# Editing a minibinder against glutamate 5-kinase

The target is bacterial glutamate 5-kinase: MDCPCAARAGTLTVDAGAREAIVGGKRSLLPSGVRHVDGDFGRGDPVDLADAHGAVFARGLSAYDANELRRIAGRHTADIEAVLGYRYLDEAVHRDDLAVL

The starting minibinder is: QSAIRRRLLRKFKAEKNVLKKLEKKDDDDLKRHIVRETKKFLRRSNKYVLLVFKAGGNKKNEKKFRKIMKKVDDADISELIELLKEIIDLLKS

Co-folded model of the target and the binder:
Amino acid sequence: MDCPCAARAGTLTVDAGAREAIVGGKRSLLPSGVRHVDGDFGRGDPVDLADAHGAVFARGLSAYDANELRRIAGRHTADIEAVLGYRYLDEAVHRDDLAVL
Amino acid sequence: QSAIRRRLLRKFKAEKNVLKKLEKKDDDDLKRHIVRETKKFLRRSNKYVLLVFKAGGNKKNEKKFRKIMKKVDDADISELIELLKEIIDLLKS
Repeated sequence: MDCPCAARAGTLTVDAGAREAIVGGKRSLLPSGVRHVDGDFGRGDPVDLADAHGAVFARGLSAYDANELRRIAGRHTADIEAVLGYRYLDEAVHRDDLAVL
Repeated sequence: QSAIRRRLLRKFKAEKNVLKKLEKKDDDDLKRHIVRETKKFLRRSNKYVLLVFKAGGNKKNEKKFRKIMKKVDDADISELIELLKEIIDLLKS
């Protein structure tokens, strides 16, 4: 799909506990750690991970598109299929697809 | 280690499992959406799978993979499941 304007990376606002797990523990971002989703992006697109103050601390590849992430943000992994009708990955951004800045 | 190969296997297995569960559901809009997403994933993955096979010197698997990819655009959900299974087998070998 072609876009006539410049594509922008989306931004996921991540809670403090999830941020600590990612930065210190090299863990994946789960939907439960997502507080807010900004932007439009598709599955597999690069996104920024930011703290509550807007400071970007990591980048990764999103497992779900922006609308799907909005629906599962804050939810437990067990709820993904009930909310979306399917479950692709358990993670919003898998640790193999994450780079801490 | 082959971090790229491991990441690809994880993603291909996830794609196949989603389609297998959806194949039995009566939700055609969701099936069409996920089929489109799986085809997009396959097209994006093409260069990385080729990289893995070229780095390993595996010309036989590279040739087989290229034949599989020619079938993607016209595949229905059952055919996509089989194509994903074939790619997974190539990546494991």

All structures and effects on binding described here are computed predictions, not measurements.

## p.Arg6Tyr/p.Val18Lys

What does p.Arg6Tyr/p.Val18Lys do to the starting design, our first template? Predicted affinity falls sharply. In the template, binder Arg6 forms a salt bridge with target Asp96, and binder Val18 rests against target Tyr88. The mutant cannot be placed reliably on the target, so the cause could be the lost charge pair, a new charge at a hydrophobic contact, or both.

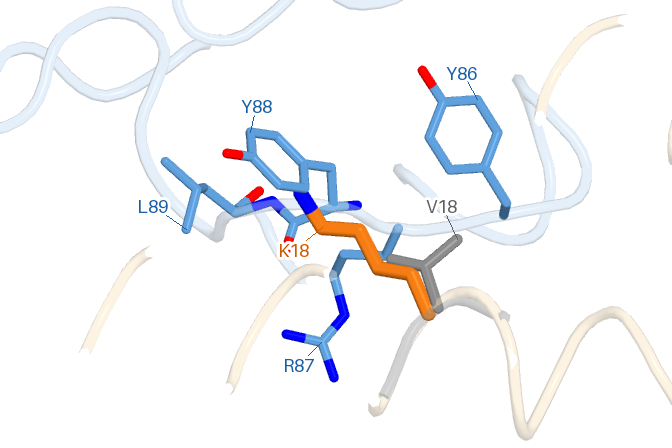
The p.Val18Lys edit overlaid on the template's pose, with the old side chain gray, the new one orange, and target Tyr86, Arg87, Tyr88 and Leu89 blue. Dashes in these pictures mark polar contacts in a single prediction; the discussion ignores those that don't recur across predictions.

## p.Lys11Phe

How does trading a charge for an aromatic ring play out in p.Lys11Phe? This mutant is expected to be a stronger binder and becomes the template. Binder Lys11 pairs with target Asp97, whereas Phe11 lies against target Gly44 and Ala63. These small residues plausibly leave room for a ring to bury surface. Nearby, binder Arg7 and Arg10 gain packing against target Leu61 and Leu89, respectively, although binder Glu15 loses its hydrogen bond to target Tyr88.

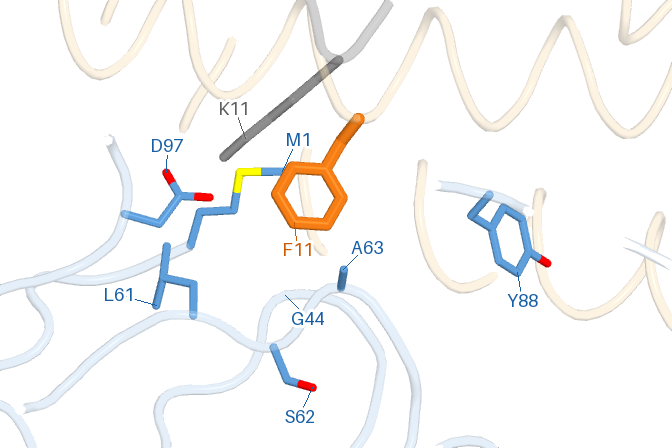
The p.Lys11Phe edit with target residues including Gly44, Ala63 and Asp97.

## p.His33Lys

Does p.His33Lys, in the second helix, make a difference? Predicted affinity is about the same, and the template stays. Binder His33 has no stable target contact in the template, and lysine only grazes target Tyr86, probably too lightly to matter.

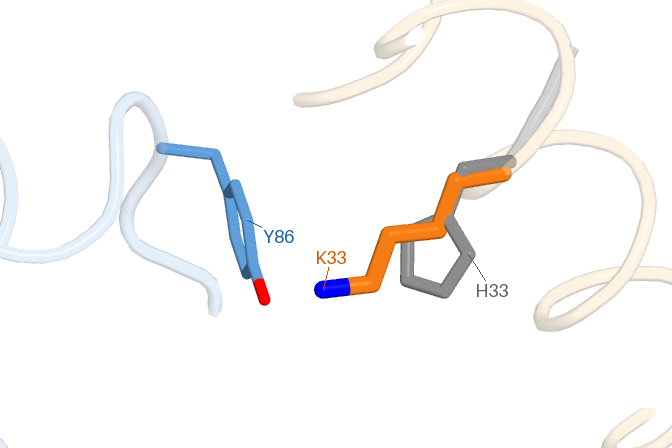
The p.His33Lys edit beside target Tyr86.

## p.Lys25Arg

What happens when p.Lys25Arg swaps one positive residue for another in the binder's loop? The predicted effect is neutral, so lysine remains. Its salt bridge with target Glu81 gives way to a hydrogen bond from arginine to the backbone of target Gly85, apparently an even exchange.

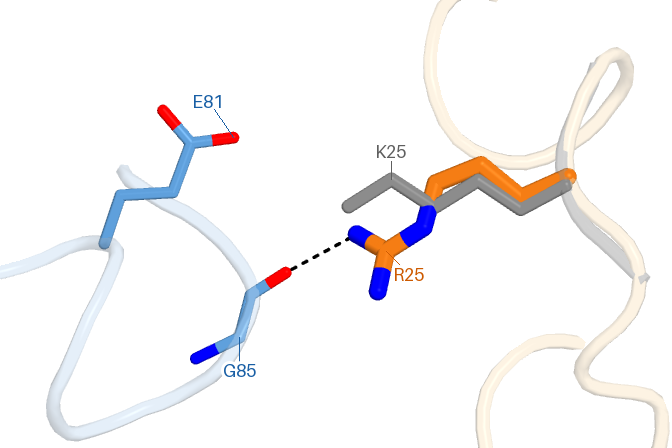
The p.Lys25Arg edit with target Glu81 and Gly85.

## p.Lys47Pro

How does the binder respond to a proline in its second helix, p.Lys47Pro? Predicted binding hardly moves, and the edit is not kept. Neither residue holds a contact with the target. Proline often disrupts helices, but any such cost does not show in this prediction.

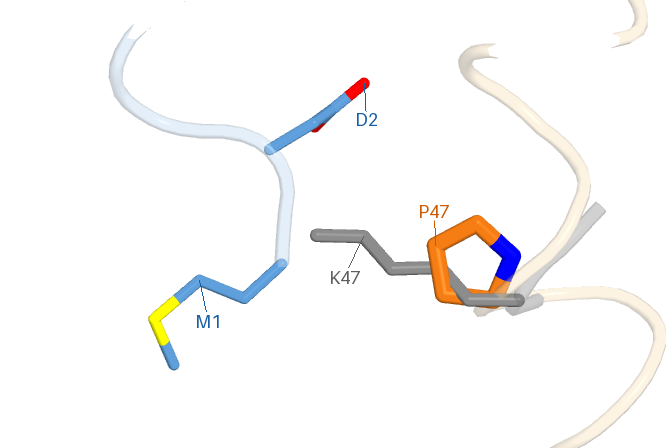
The p.Lys47Pro edit with target Met1 and Asp2.

## p.Glu15Asp/p.Val49Thr

What should we expect from p.Glu15Asp/p.Val49Thr? The mutant is expected to bind about as well as the template, which stays. The shorter binder Asp15 keeps the salt bridge to target Arg43 but no longer lies against target Tyr88, suggesting that this packing is dispensable. Binder position 49 makes no lasting contact with either side chain.

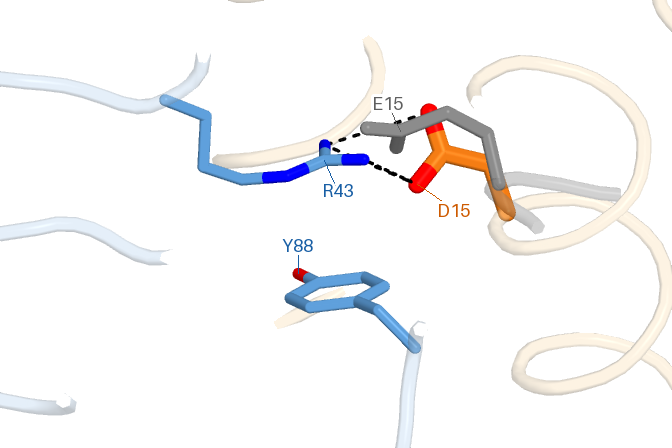
The p.Glu15Asp edit with target Arg43 and Tyr88.

## p.Glu15Gly

And if p.Glu15Gly removes that side chain altogether? Predicted affinity again holds level, and the template is unchanged. Glycine gives up the salt bridge and only brushes target Arg43 and Tyr88. The bridge seems to add little, perhaps because pairing charges also costs them favorable interactions with water.

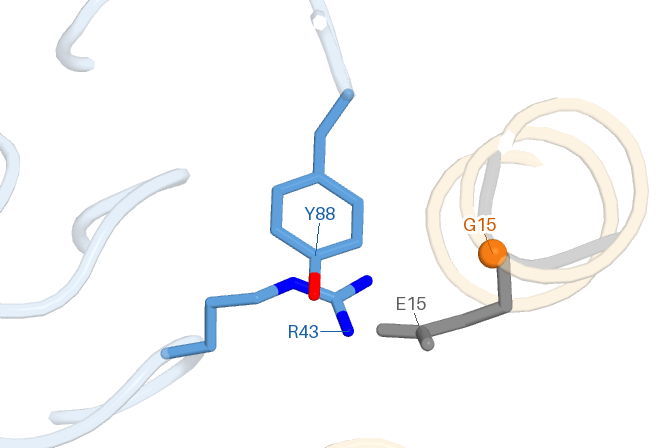
The p.Glu15Gly edit with target Arg43 and Tyr88.

## p.Val18Trp/p.Arg44Tyr

What comes of adding two aromatics with p.Val18Trp/p.Arg44Tyr? The result is a large predicted loss. In the template, binder Val18 sits against target Tyr86 and Tyr88, while binder Arg44 pairs with target Asp45 and hydrogen-bonds to the backbone of target Arg43. The mutant has no dependable modelled pose, and this pair alone cannot tell us which edit is responsible.

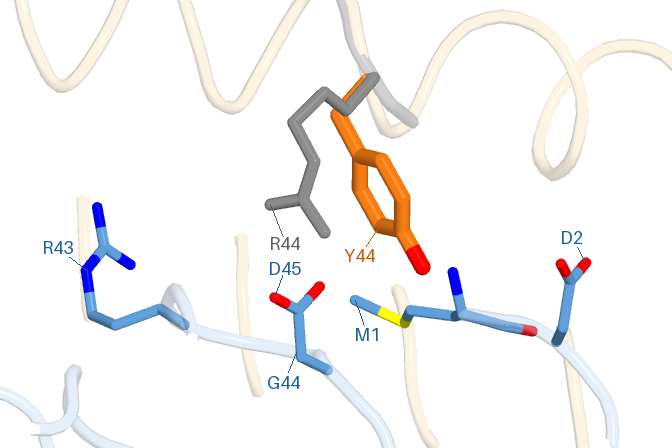
The p.Arg44Tyr edit overlaid on the template's pose, with target residues including Arg43, Gly44 and Asp45.

## p.Ala14Glu/p.Lys21Pro

How does p.Ala14Glu/p.Lys21Pro fare in the first helix? It is expected to be a much weaker binder. Binder Glu14 keeps alanine's contacts with target Tyr88 and Leu89 and adds a hydrogen bond to that tyrosine. Binder Pro21 loses lysine's salt bridge to target Glu81, and farther away binder Arg7 loses its bridge to target Asp97. Proline may distort the helix, or glutamate's charge may sit poorly against hydrophobic neighbors; neither edit is tested alone.

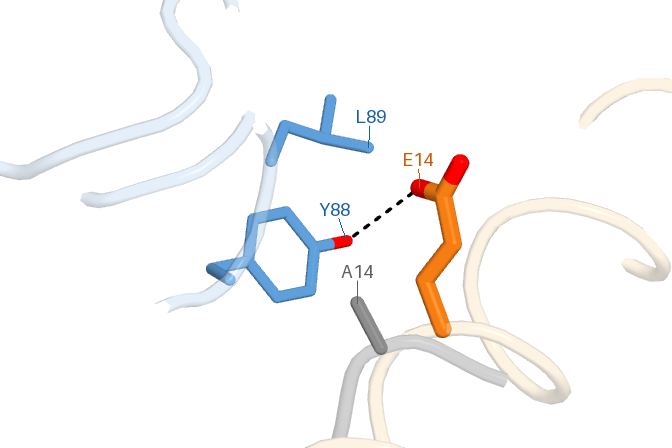
The p.Ala14Glu edit with target Tyr88 and Leu89.

## p.Leu8Ile/p.Thr38Trp

Where does p.Leu8Ile/p.Thr38Trp take the design? Predicted affinity falls. Binder Ile8 gains a contact with target Met1 that leucine lacks here, and binder Trp38, like threonine, only skims target Arg43. Elsewhere, the backbone of binder Phe11 gains a hydrogen bond to target Arg43, while binder Lys21 comes near the like-charged target Arg87. These mixed changes do not clearly explain the loss.

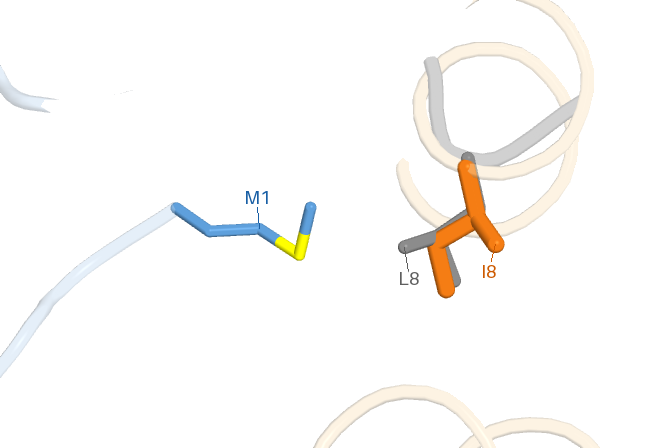
The p.Leu8Ile edit beside target Met1.

## p.Val18Trp

What does p.Val18Trp do on its own? The predicted effect is strongly negative, again with no reliable placement on the target. Compact valine fits against target Tyr86 and Tyr88, where tryptophan is probably too bulky. This edit is enough to account for the earlier loss alongside p.Arg44Tyr, and a snug hydrophobic site would also fit the loss in the mutant carrying p.Val18Lys.

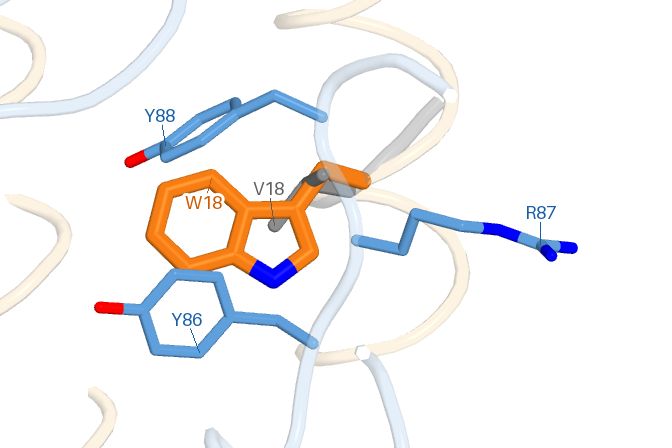
The p.Val18Trp edit overlaid on the template's pose, with target Tyr86, Arg87 and Tyr88.

## p.Phe41Met

What follows when p.Phe41Met replaces a ring with a flexible chain? The mutant is expected to be a weaker binder. Binder Phe41 presses against target Arg43, which methionine scarcely reaches. A flat aromatic face likely suits the arginine better than a slender hydrophobic chain does.

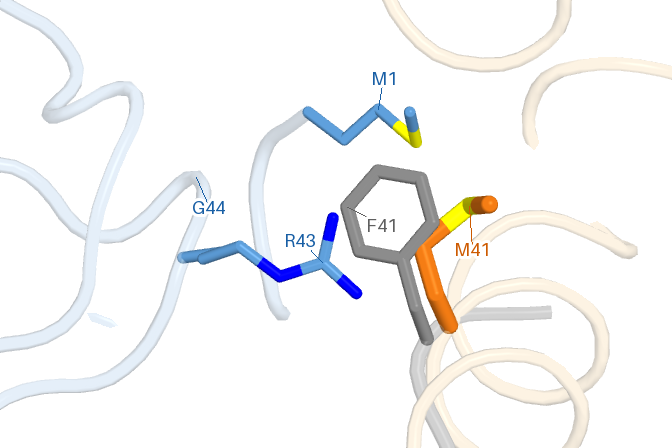
The p.Phe41Met edit with target Met1, Arg43 and Gly44.

## p.Arg44Asp/p.Tyr48Thr

Does reversing a charge and removing a ring, in p.Arg44Asp/p.Tyr48Thr, shift the balance? There is no clear predicted change, and the template stands. Binder Asp44 loses arginine's bonds to target Arg43 and Asp45, and neither residue at binder position 48 steadily engages the target. The salt bridge from binder Arg7 to target Asp97 also disappears, so these polar links appear dispensable.

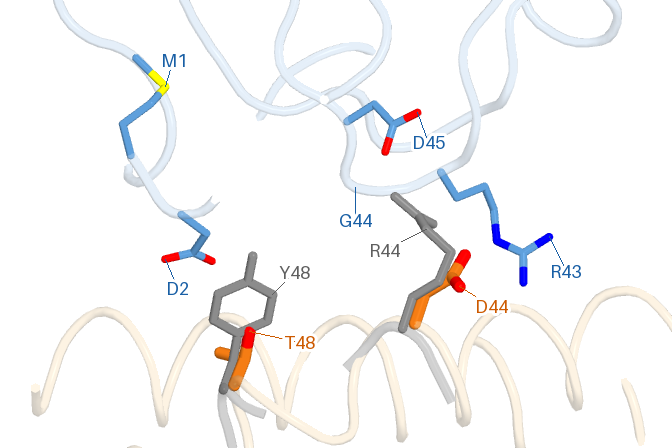
The p.Arg44Asp/p.Tyr48Thr edits with target Met1, Asp2, Arg43, Gly44 and Asp45.

## p.Arg7Thr/p.Tyr48His

What about p.Arg7Thr/p.Tyr48His, with an edit in each of the two helices? It brings a predicted gain and becomes the template. Binder Arg7 contacts target Leu61, Asp96 and Asp97; the smaller Thr7 hydrogen-bonds to target Asp97 and lies against target Met1. Binder His48 also meets that methionine, where tyrosine has no stable contact. Packing around it from both helices may explain the gain, but neither edit can be credited alone.

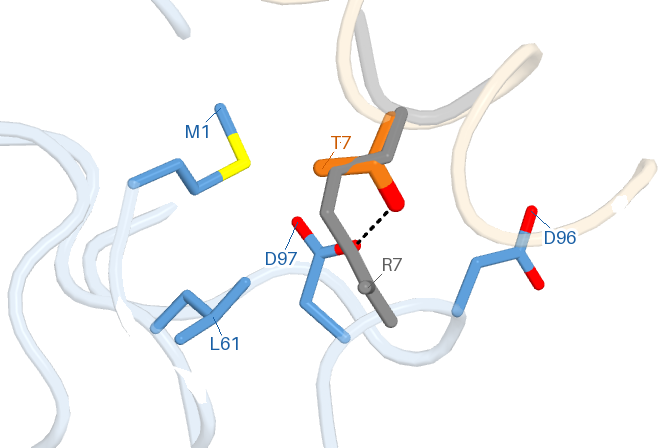
The p.Arg7Thr edit with target Met1, Leu61, Asp96 and Asp97.

## p.Ala3Gln

How does the longer, polar side chain of p.Ala3Gln compare? Predicted affinity is essentially unchanged, so alanine stays. Binder Gln3 reaches the backbone of target Asp96 with a hydrogen bond that alanine lacks, but this may simply replace a bond to water.

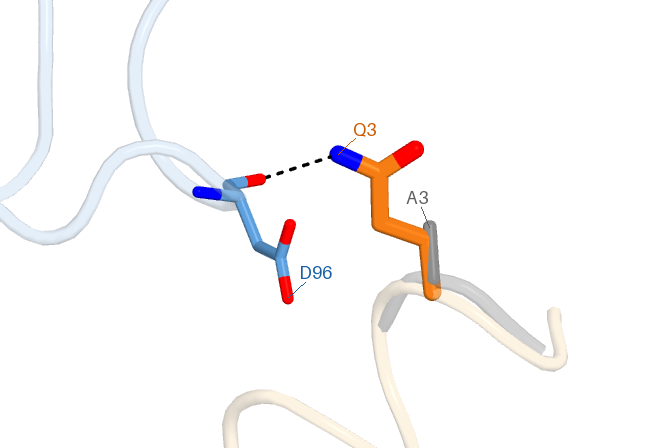
The p.Ala3Gln edit beside target Asp96.

## p.Lys47Glu

What does the charge reversal p.Lys47Glu change? The predicted effect is neutral, and the edit is left behind. Like lysine and proline at binder position 47, glutamate forms no persistent target contact, which probably explains the tolerance.

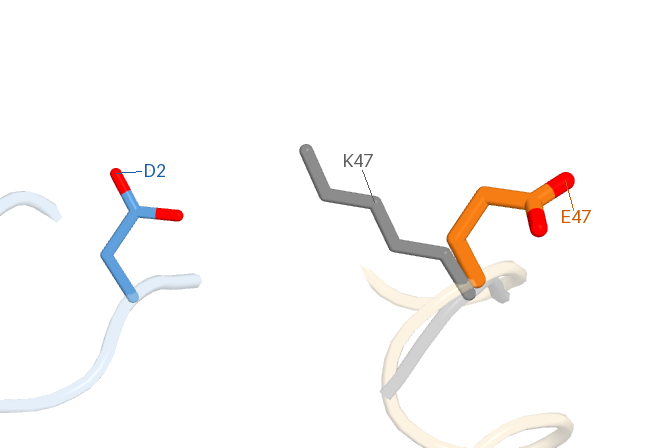
The p.Lys47Glu edit with target Asp2.

## What this target wants from a binder

The best design carries p.Arg7Thr/p.Lys11Phe/p.Tyr48His. It has a confidently modelled interface and is expected to be a much stronger binder than the starting design.

Its sequence is: QSAIRRTLLRFFKAEKNVLKKLEKKDDDDLKRHIVRETKKFLRRSNKHVLLVFKAGGNKKNEKKFRKIMKKVDDADISELIELLKEIIDLLKS

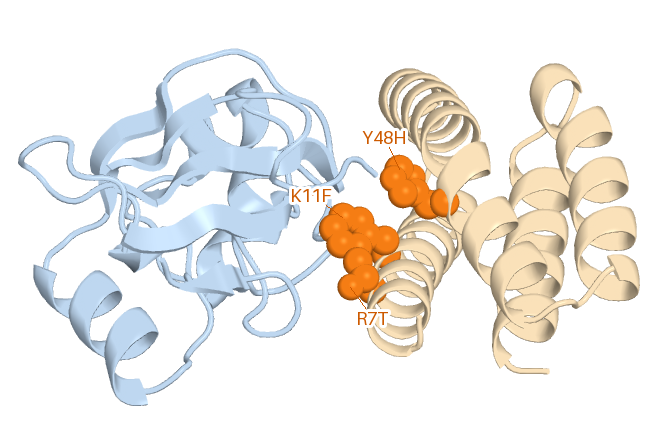
The whole final complex, with the target pale blue, the binder pale orange and the side chains that differ from the start as orange spheres.

The predictions favor well-fitted packing. They prefer phenylalanine at binder position 11, against target Gly44 and Ala63, and at binder position 41, against target Arg43. Binder position 18 suits a compact hydrophobic residue such as valine, facing target Tyr86 and Tyr88. Binder Thr7 and His48 are favored as a pair, both touching target Met1.

Binder Arg10 pairs with target Asp96 and Asp97, and binder Leu30 and Ile34 cover target Tyr86, though no mutant tests their importance. By contrast, the salt bridges from binder positions 15, 25 and 44 can each be given up with little predicted change, and the edits tried at binder positions 3, 33, 47 and 49 are tolerated.

The predictions argue against bulk at binder position 18 and against replacing the ring at 41 with methionine. They also disfavor p.Arg6Tyr/p.Val18Lys, p.Ala14Glu/p.Lys21Pro and p.Leu8Ile/p.Thr38Trp. Because those edits are only tested in pairs, the cautious choice is to keep the starting residues at all of those positions.